Engineer: What is the target, and where is the site?

Analyst: It is 50S ribosomal protein L29 from Emdodecavirus, possibly just one domain. The site is a mostly helical surface mixing hydrophobic, polar and charged side chains.

Engineer: The target sequence is: MSDVFAAKQKAIAANYDKSLTLEEKRQAWRNVLMACHTERLEASKLKYGMSYARDVRLGDTEWDAKAQIETITKMIVKQRAAEKAAA

The starting binder, a nanobody, is: QVQLVESGGGLVQAGGSLRLSCAASGRIFRGKDMAWFRQAPGKEREFVAAVSYDGSTNYADSVKGRFTISRDNAKNTVFLQMNSLKPEDTAVYYCAASYGLGYNLDEFPAAYWGQGTQVTVSS

Modelled complex:
Amino acid sequence: MSDVFAAKQKAIAANYDKSLTLEEKRQAWRNVLMACHTERLEASKLKYGMSYARDVRLGDTEWDAKAQIETITKMIVKQRAAEKAAA
Amino acid sequence: QVQLVESGGGLVQAGGSLRLSCAASGRIFRGKDMAWFRQAPGKEREFVAAVSYDGSTNYADSVKGRFTISRDNAKNTVFLQMNSLKPEDTAVYYCAASYGLGYNLDEFPAAYWGQGTQVTVSS
Repeated sequence: MSDVFAAKQKAIAANYDKSLTLEEKRQAWRNVLMACHTERLEASKLKYGMSYARDVRLGDTEWDAKAQIETITKMIVKQRAAEKAAA
Repeated sequence: QVQLVESGGGLVQAGGSLRLSCAASGRIFRGKDMAWFRQAPGKEREFVAAVSYDGSTNYADSVKGRFTISRDNAKNTVFLQMNSLKPEDTAVYYCAASYGLGYNLDEFPAAYWGQGTQVTVSS
């Protein structure tokens, strides 16, 4: 299994873990993006670079992770605003 | 980027039924939760129904008991069976795909959206 695959499985599991904060869930998806970046950087050192199929899979994973981060960030903003209003 | 394609919308009288379909590539479909959202003119888009990767379902209160979501993993297709339709169900219906948040379906972080199909329910 790749580091990207492992990071993605952790992030998906984190979404369903009631014990984690929204910030922790967002960090899990940020870790997915970091793994994708590492994989692209390592591929840039190879003579022939990254295959088309590998590039497509990374692109889909990055797209998914960005959507998750954006939505969780909106939820964090709402949560903090609600906490401030209640104080 | 592969799109989600909705079909099956149309005009129907109140009390009638429609079945919506959403086709996706296997690359986008596999491992994801699939959902239907709708948007009526002048209103915000709202959650209708979702079916998770493992087949569990969730519905907005306004459609429970009337609408049924299902998925066919072999055909990479999700369906929305809409029964006992009401004029307030009139909207553009959108198919969406993303990994789910587990506990917050009204904050569905859709990475992929369809173009929508119109459903009009006449009184």

Analyst: Numbering runs sequentially along each chain. All structures and binding effects here come from computation, not measurement.

Engineer: The first step makes the binder mutations D33→E and Y112→F. D33, in CDR1, hydrogen-bonds to target Y16, and Y112, in CDR3, packs against target W63.

Analyst: The pair is predicted to be damaging, with no reliable placement on the target. The longer glutamate may misalign the hydrogen bond, though either mutation could be responsible.

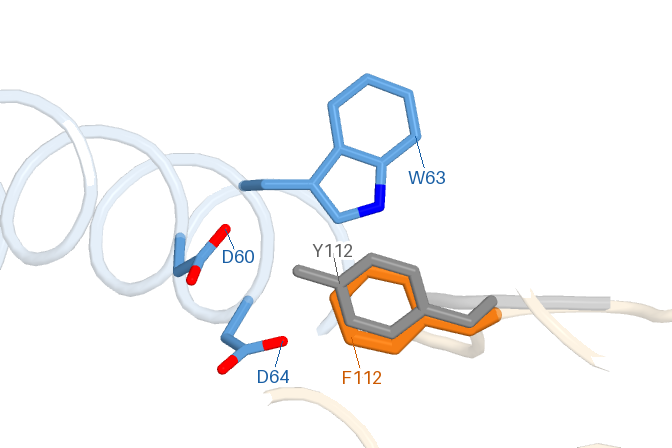
Y112→F near target D60, W63 and D64, with the old side chain gray, the new orange and target residues blue. Throughout, dashed lines are the polar contacts of just the one model drawn; the text goes by what most predictions agree on, which may be fewer bonds.

Engineer: What about L101→E, Y103→N, A110→V and A111→P in CDR3? L101 packs on target I72 and M75, Y103 on K25 and M75, and A111 on A67. A110 has no stable contact.

Analyst: This is predicted to be strongly advantageous and becomes the current lead. The binder repositions: E101 grazes target Y16, V110 grazes T71, P111 keeps A67, and N103 has no lasting partner. Binder P109 gains I72, E107 makes a backbone hydrogen bond to K25, and the K78 salt bridge passes from E107 to D106. Proline may stiffen the loop usefully, but the credit is shared.

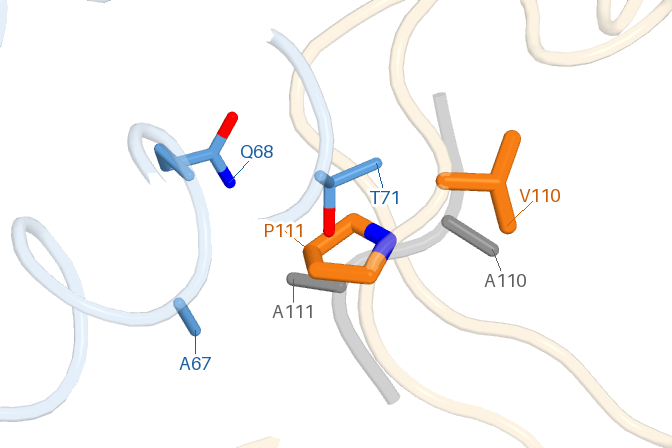
A111→P and A110→V beside target A67, Q68 and T71.

Engineer: Next come Y99→W, G100→F, L105→M and Y112→N. Y99 packs on target I12, N15, W29 and D64, hydrogen-bonding to D64 and, through backbone, N15. G100 has a backbone bond to Y16, L105 brushes M75, and Y112 bonds to D64 and rests on A67.

Analyst: The set is predicted to be severely damaging, leaving the pose uncertain. Larger rings may crowd a closely fitted stretch.

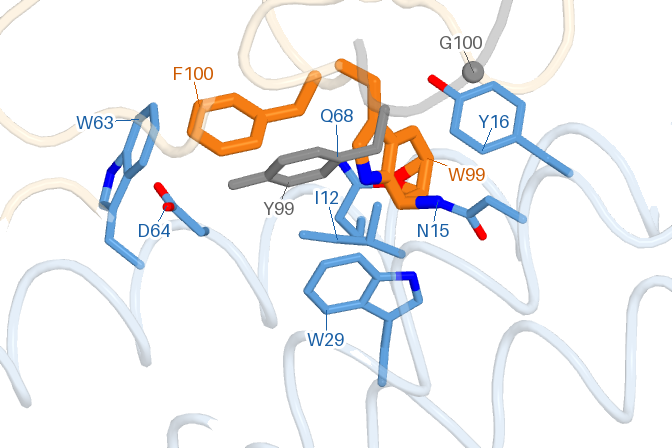
Y99→W and G100→F near target I12, Y16, W29 and D64.

Engineer: And F108→S with P109→R? F108 skims target N15, K18 and M75, while P109 nestles against N15, T71, I72 and M75.

Analyst: They are predicted to be very damaging, and no dependable pose emerges. Long, charged arginine probably suits that largely nonpolar patch poorly.

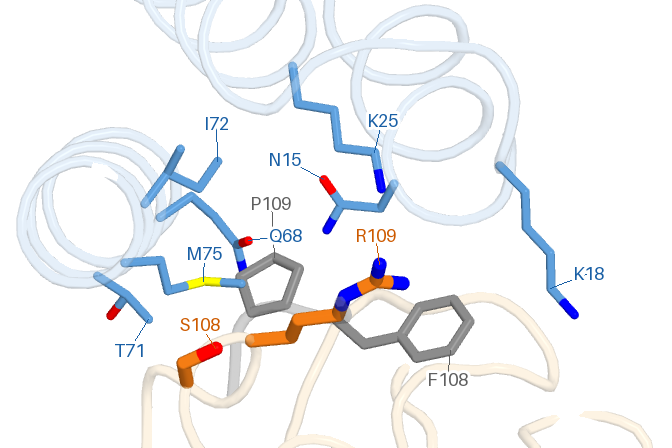
P109→R and F108→S near target N15, I72 and M75.

Engineer: Consider R30→G, Y99→F, F108→E and P109→G. R30, in CDR1, just reaches target D60. Y99 still holds the I12 and W29 patch, with F108 and P109 at M75.

Analyst: The combination is predicted to be heavily damaging, with no clear binding mode. Losing tyrosine's hydroxyl and proline's rigidity could both matter.

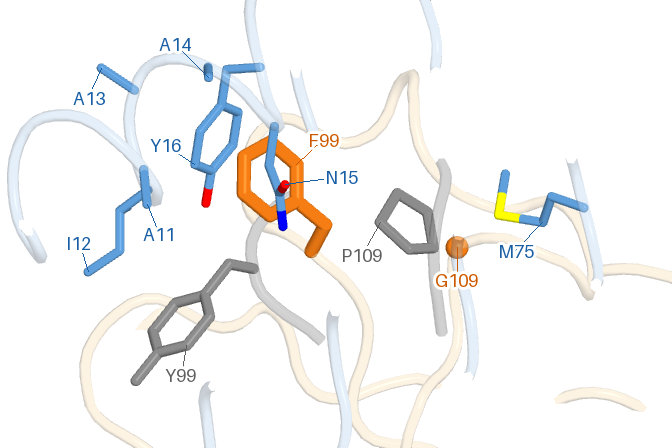
Y99→F and P109→G near target I12, N15 and M75.

Engineer: How do E107→Y and P111→T fare? E107 has its backbone bond to target K25, and P111 lies on A67.

Analyst: They are predicted to be strongly damaging, and the placement becomes unreliable. An acid near lysines disappears, and the loop may loosen.

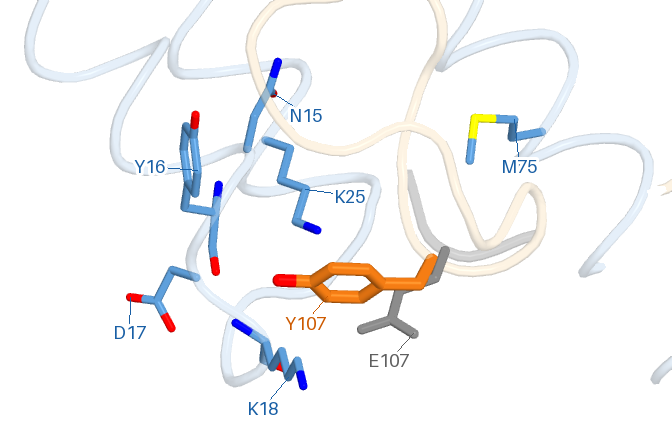
E107→Y near target K18, K25 and M75.

Engineer: Take F108→Q and V110→N. F108 lightly meets target N15, K18 and M75, and V110 grazes T71.

Analyst: These are predicted to be very damaging, without a trustworthy pose. Such light contacts do not explain the loss.

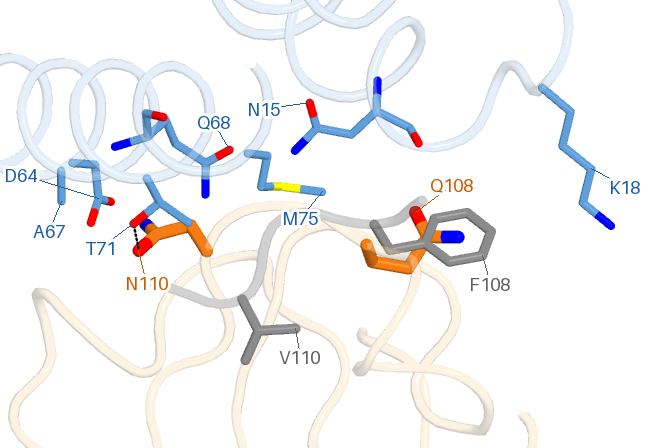
F108→Q and V110→N near target N15, T71 and M75.

Engineer: Now G100→F with F108→E, changing the glycine bonded to target Y16 and the ring skimming M75.

Analyst: The pair is predicted to be severely damaging, leaving the complex ill-defined. Glycine may allow a close backbone approach that phenylalanine obstructs.

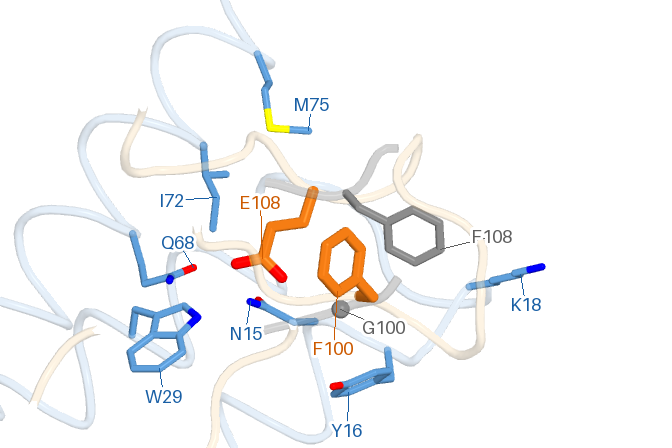
G100→F and F108→E near target Y16, W29 and M75.

Engineer: What of E101→L and F108→T? Both old residues touch lightly, E101 at target Y16 and F108 at N15, K18 and M75.

Analyst: This is predicted to be advantageous and becomes the current lead. L101 has no steady partner, and T108 grazes N15 and M75. Binder S98 gains a hydrogen bond to Q68, and P111 packs there too, while the G100 bond, D106 salt bridge and P109 contact with M75 go. The benefit may come indirectly from the loop reseating.

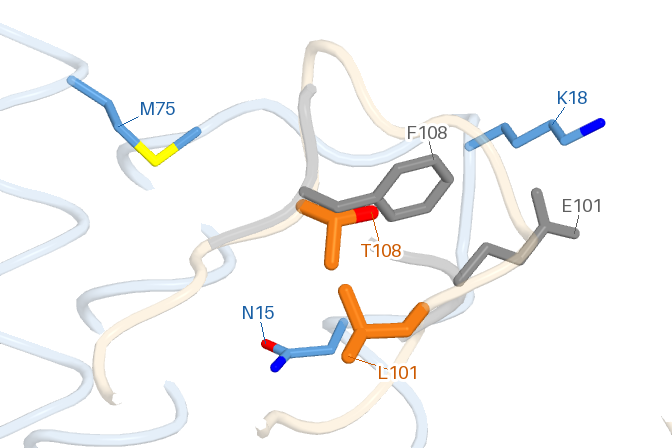
F108→T and E101→L near target N15, K18 and M75.

Engineer: Next are N103→F, E107→D, T108→F and V110→A. N103 now hydrogen-bonds to the backbone of target Y16, E107 bonds to K25, T108 brushes N15 and M75, and V110 brushes T71.

Analyst: The group is predicted to be heavily damaging, with no settled pose. Phenylalanine cannot replace asparagine's side-chain hydrogen bond, which may contribute.

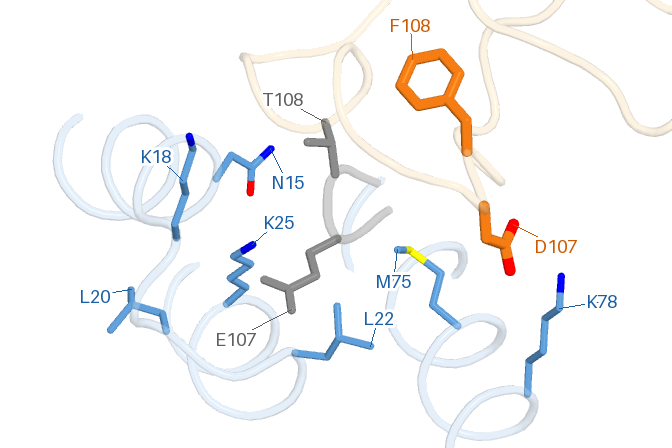
E107→D and T108→F near target K18, K25 and M75.

Engineer: And D106→H with Y112→L? D106 grazes target M75, while Y112 packs on W63 and A67 and bonds to D64.

Analyst: That is predicted to be damaging. H106 skims K18, L112 keeps only W63, and binder I28 loses its packing on W63. Tyrosine's ring and hydroxyl both seem useful here.

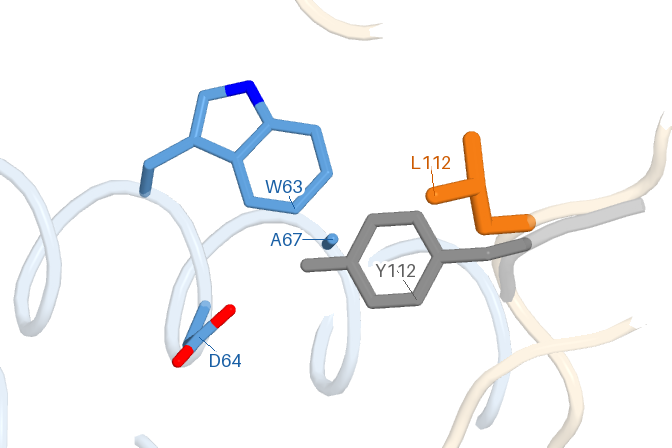
Y112→L beside target W63, D64 and A67.

Engineer: Consider R27→F and Y99→T. R27, in CDR1, forms a salt bridge with target D60 and leans on W63. Y99 spans I12, N15, W29 and D64.

Analyst: They are predicted to be very damaging, and the pose is unresolved. The charge pair is removed, and threonine probably lacks tyrosine's reach.

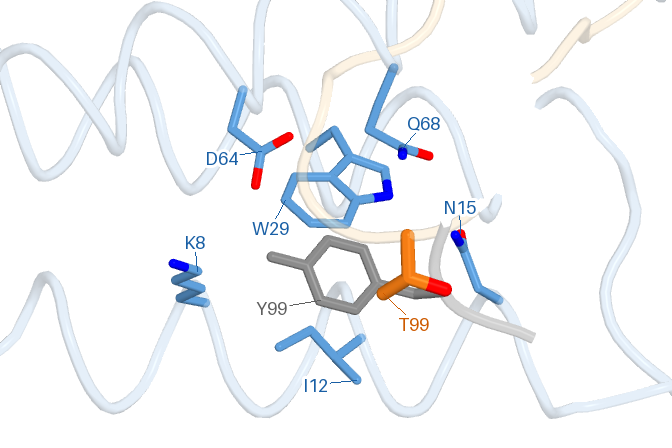
Y99→T near target I12, W29 and D64.

Engineer: What about N103→Y and P109→A? N103 bonds to the target's Y16 backbone, and P109 packs on N15, T71 and I72.

Analyst: This is predicted to be strongly damaging. Y103 finds no stable contact and A109 packs only on M75, so the loop appears to lose its anchoring.

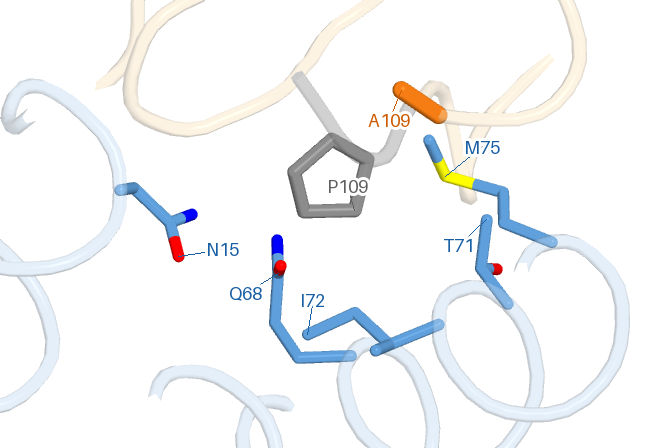
P109→A near target N15, T71, I72 and M75.

Engineer: Then S98→Q, N103→W, E107→W and Y112→N. The old residues hydrogen-bond to target Q68, Y16, K25 and D64, respectively, and Y112 also covers W63 and A67.

Analyst: The set is predicted to be severely damaging, with no credible placement. The changes in size probably disturb this polar network.

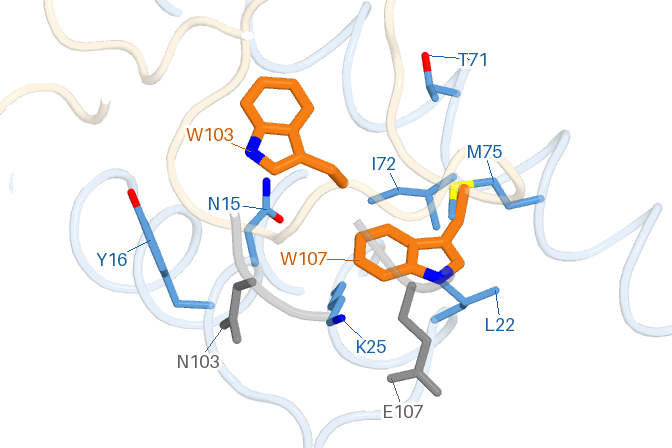
E107→W and N103→W near target Y16, K25 and M75.

Engineer: How about Y99→E and P111→A? Y99 occupies the target's I12 and W29 patch and bonds to D64. P111 rests on A67 and Q68.

Analyst: They are predicted to be heavily damaging, leaving the pose in doubt. Glutamate gives up aromatic packing and may repel D64.

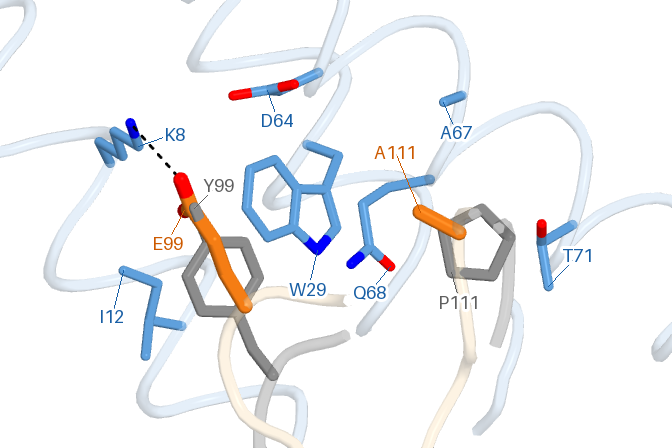
Y99→E and P111→A near target W29, D64 and A67.

Engineer: Take I28→T and L105→G. I28, in CDR1, packs on target W63, and L105 has no lasting contact.

Analyst: This step is predicted to be advantageous and becomes the current lead. T28 only grazes W63, and G105 stays unengaged. Binder Y99 trades packing on N15 for packing and a hydrogen bond with K8, and D106 forms a salt bridge with K18. Glycine may let the loop adjust, though neither mutation is isolated.

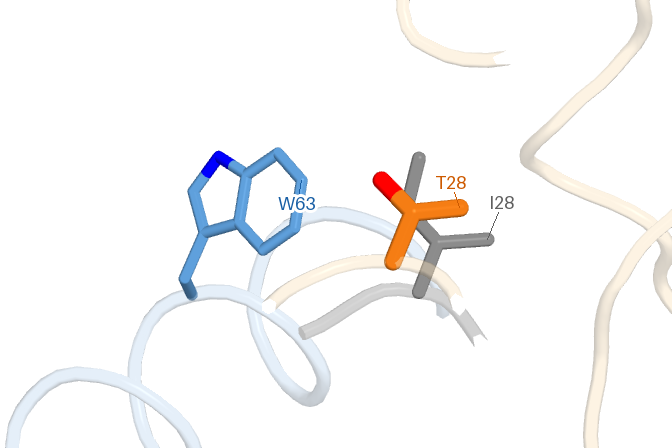
I28→T beside target W63.

Engineer: Now Y99→Q and G102→L. Y99 engages target K8, I12, N15, W29 and D64, and G102 makes a backbone bond to Y16.

Analyst: The pair is predicted to be very damaging. The pose moves, and Q99 keeps I12, N15, W29 and the D64 bond but loses K8. L102 detaches, and binder Q3, N103 and D106 lose their links to W63, the Y16 backbone and K18, respectively. Leucine may be too bulky here.

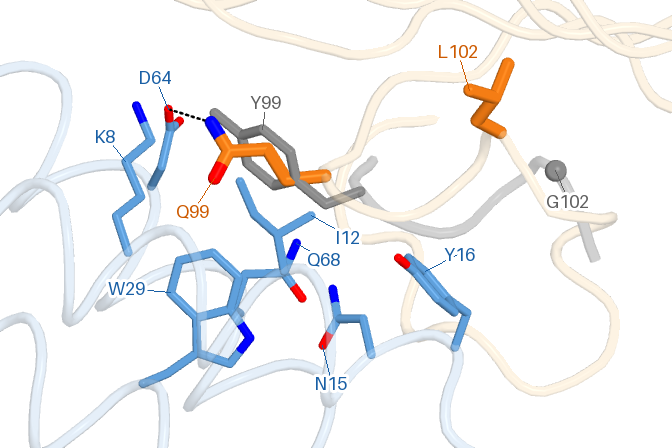
Y99→Q and G102→L near target K8, Y16, W29 and D64.

Engineer: What of N103→D, E107→D, T108→Y and P109→A? N103 holds target Y16 and K18. E107 skims K18, K25 and M75, T108 skims N15 and M75, and P109 packs on N15, T71, I72 and M75.

Analyst: These are predicted to be strongly damaging. D103 forms a salt bridge with K18 while binder D106 loses its own, and Y108 gains packing on L22 and M75 and a bond to K25. D107 disengages, and A109 merely brushes Q68 and T71. The additions apparently cannot replace the asparagine and proline contacts.

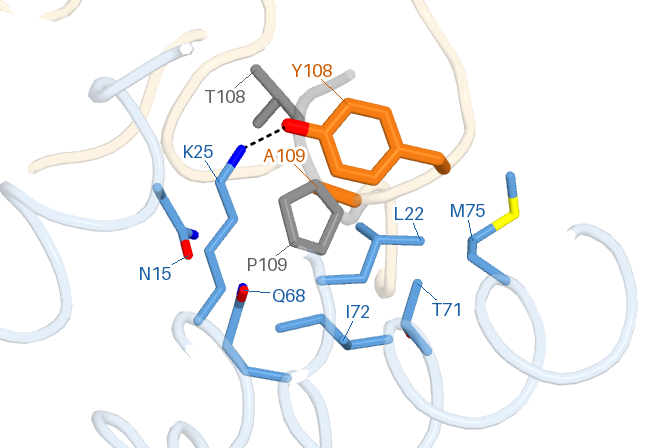
P109→A and T108→Y near target L22, K25, T71 and M75.

Engineer: And T28→I with T108→Y? T28 grazes target W63, and T108 grazes N15 and M75.

Analyst: That is predicted to be damaging. I28 makes no stable contact, while Y108 packs on Y16 and binder G100 bonds to it. N103 loses Y16, and Y99 loses its packing on K8. The new ring may displace N103.

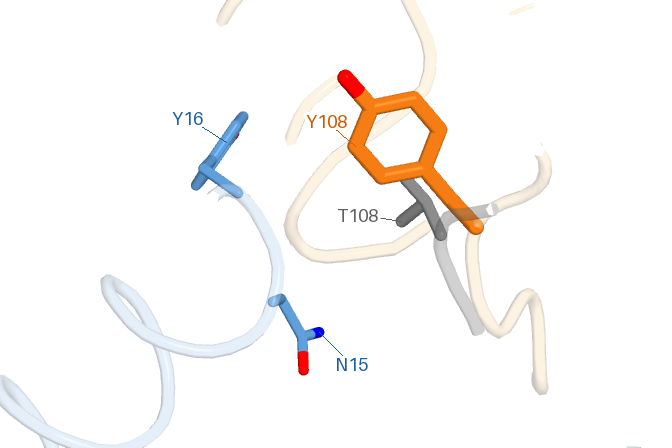
T108→Y near target N15 and Y16.

Engineer: Which design comes out best?

Analyst: The current lead, carrying I28→T, Y103→N, L105→G, F108→T, A110→V and A111→P, with L101 restored. It is predicted to be strongly advantageous over the start, with a confidently modelled interface: QVQLVESGGGLVQAGGSLRLSCAASGRTFRGKDMAWFRQAPGKEREFVAAVSYDGSTNYADSVKGRFTISRDNAKNTVFLQMNSLKPEDTAVYYCAASYGLGNNGDETPVPYWGQGTQVTVSS

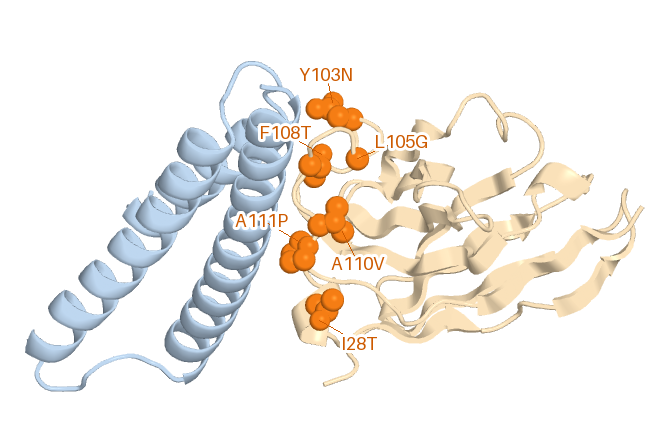
The final complex, with the target pale blue, the binder pale orange and side chains differing from the start as orange spheres.

Engineer: So what does this target want from a binder?

Analyst: The predictions favor a CDR3 anchored by tyrosines and prolines. Binder Y99 packs on target I12 and W29 while bonding to K8 and D64, and Y112 covers W63 and A67 while bonding to D64. P109 fits against T71, I72 and M75, and P111 against A67 and Q68.

Around these, they favor small residues that hydrogen-bond: S98 for target Q68, and G102 and N103 for Y16, which binder D33 also reaches. Charges should be complementary, with binder R27 and R30 facing D60, K32 facing D64, and D106 facing K18.

They disfavor replacing the anchors or E107, adding bulk at 100, 102 or 103, and returning an aromatic ring to 108. Every step combines mutations, so these single-position preferences remain inferences.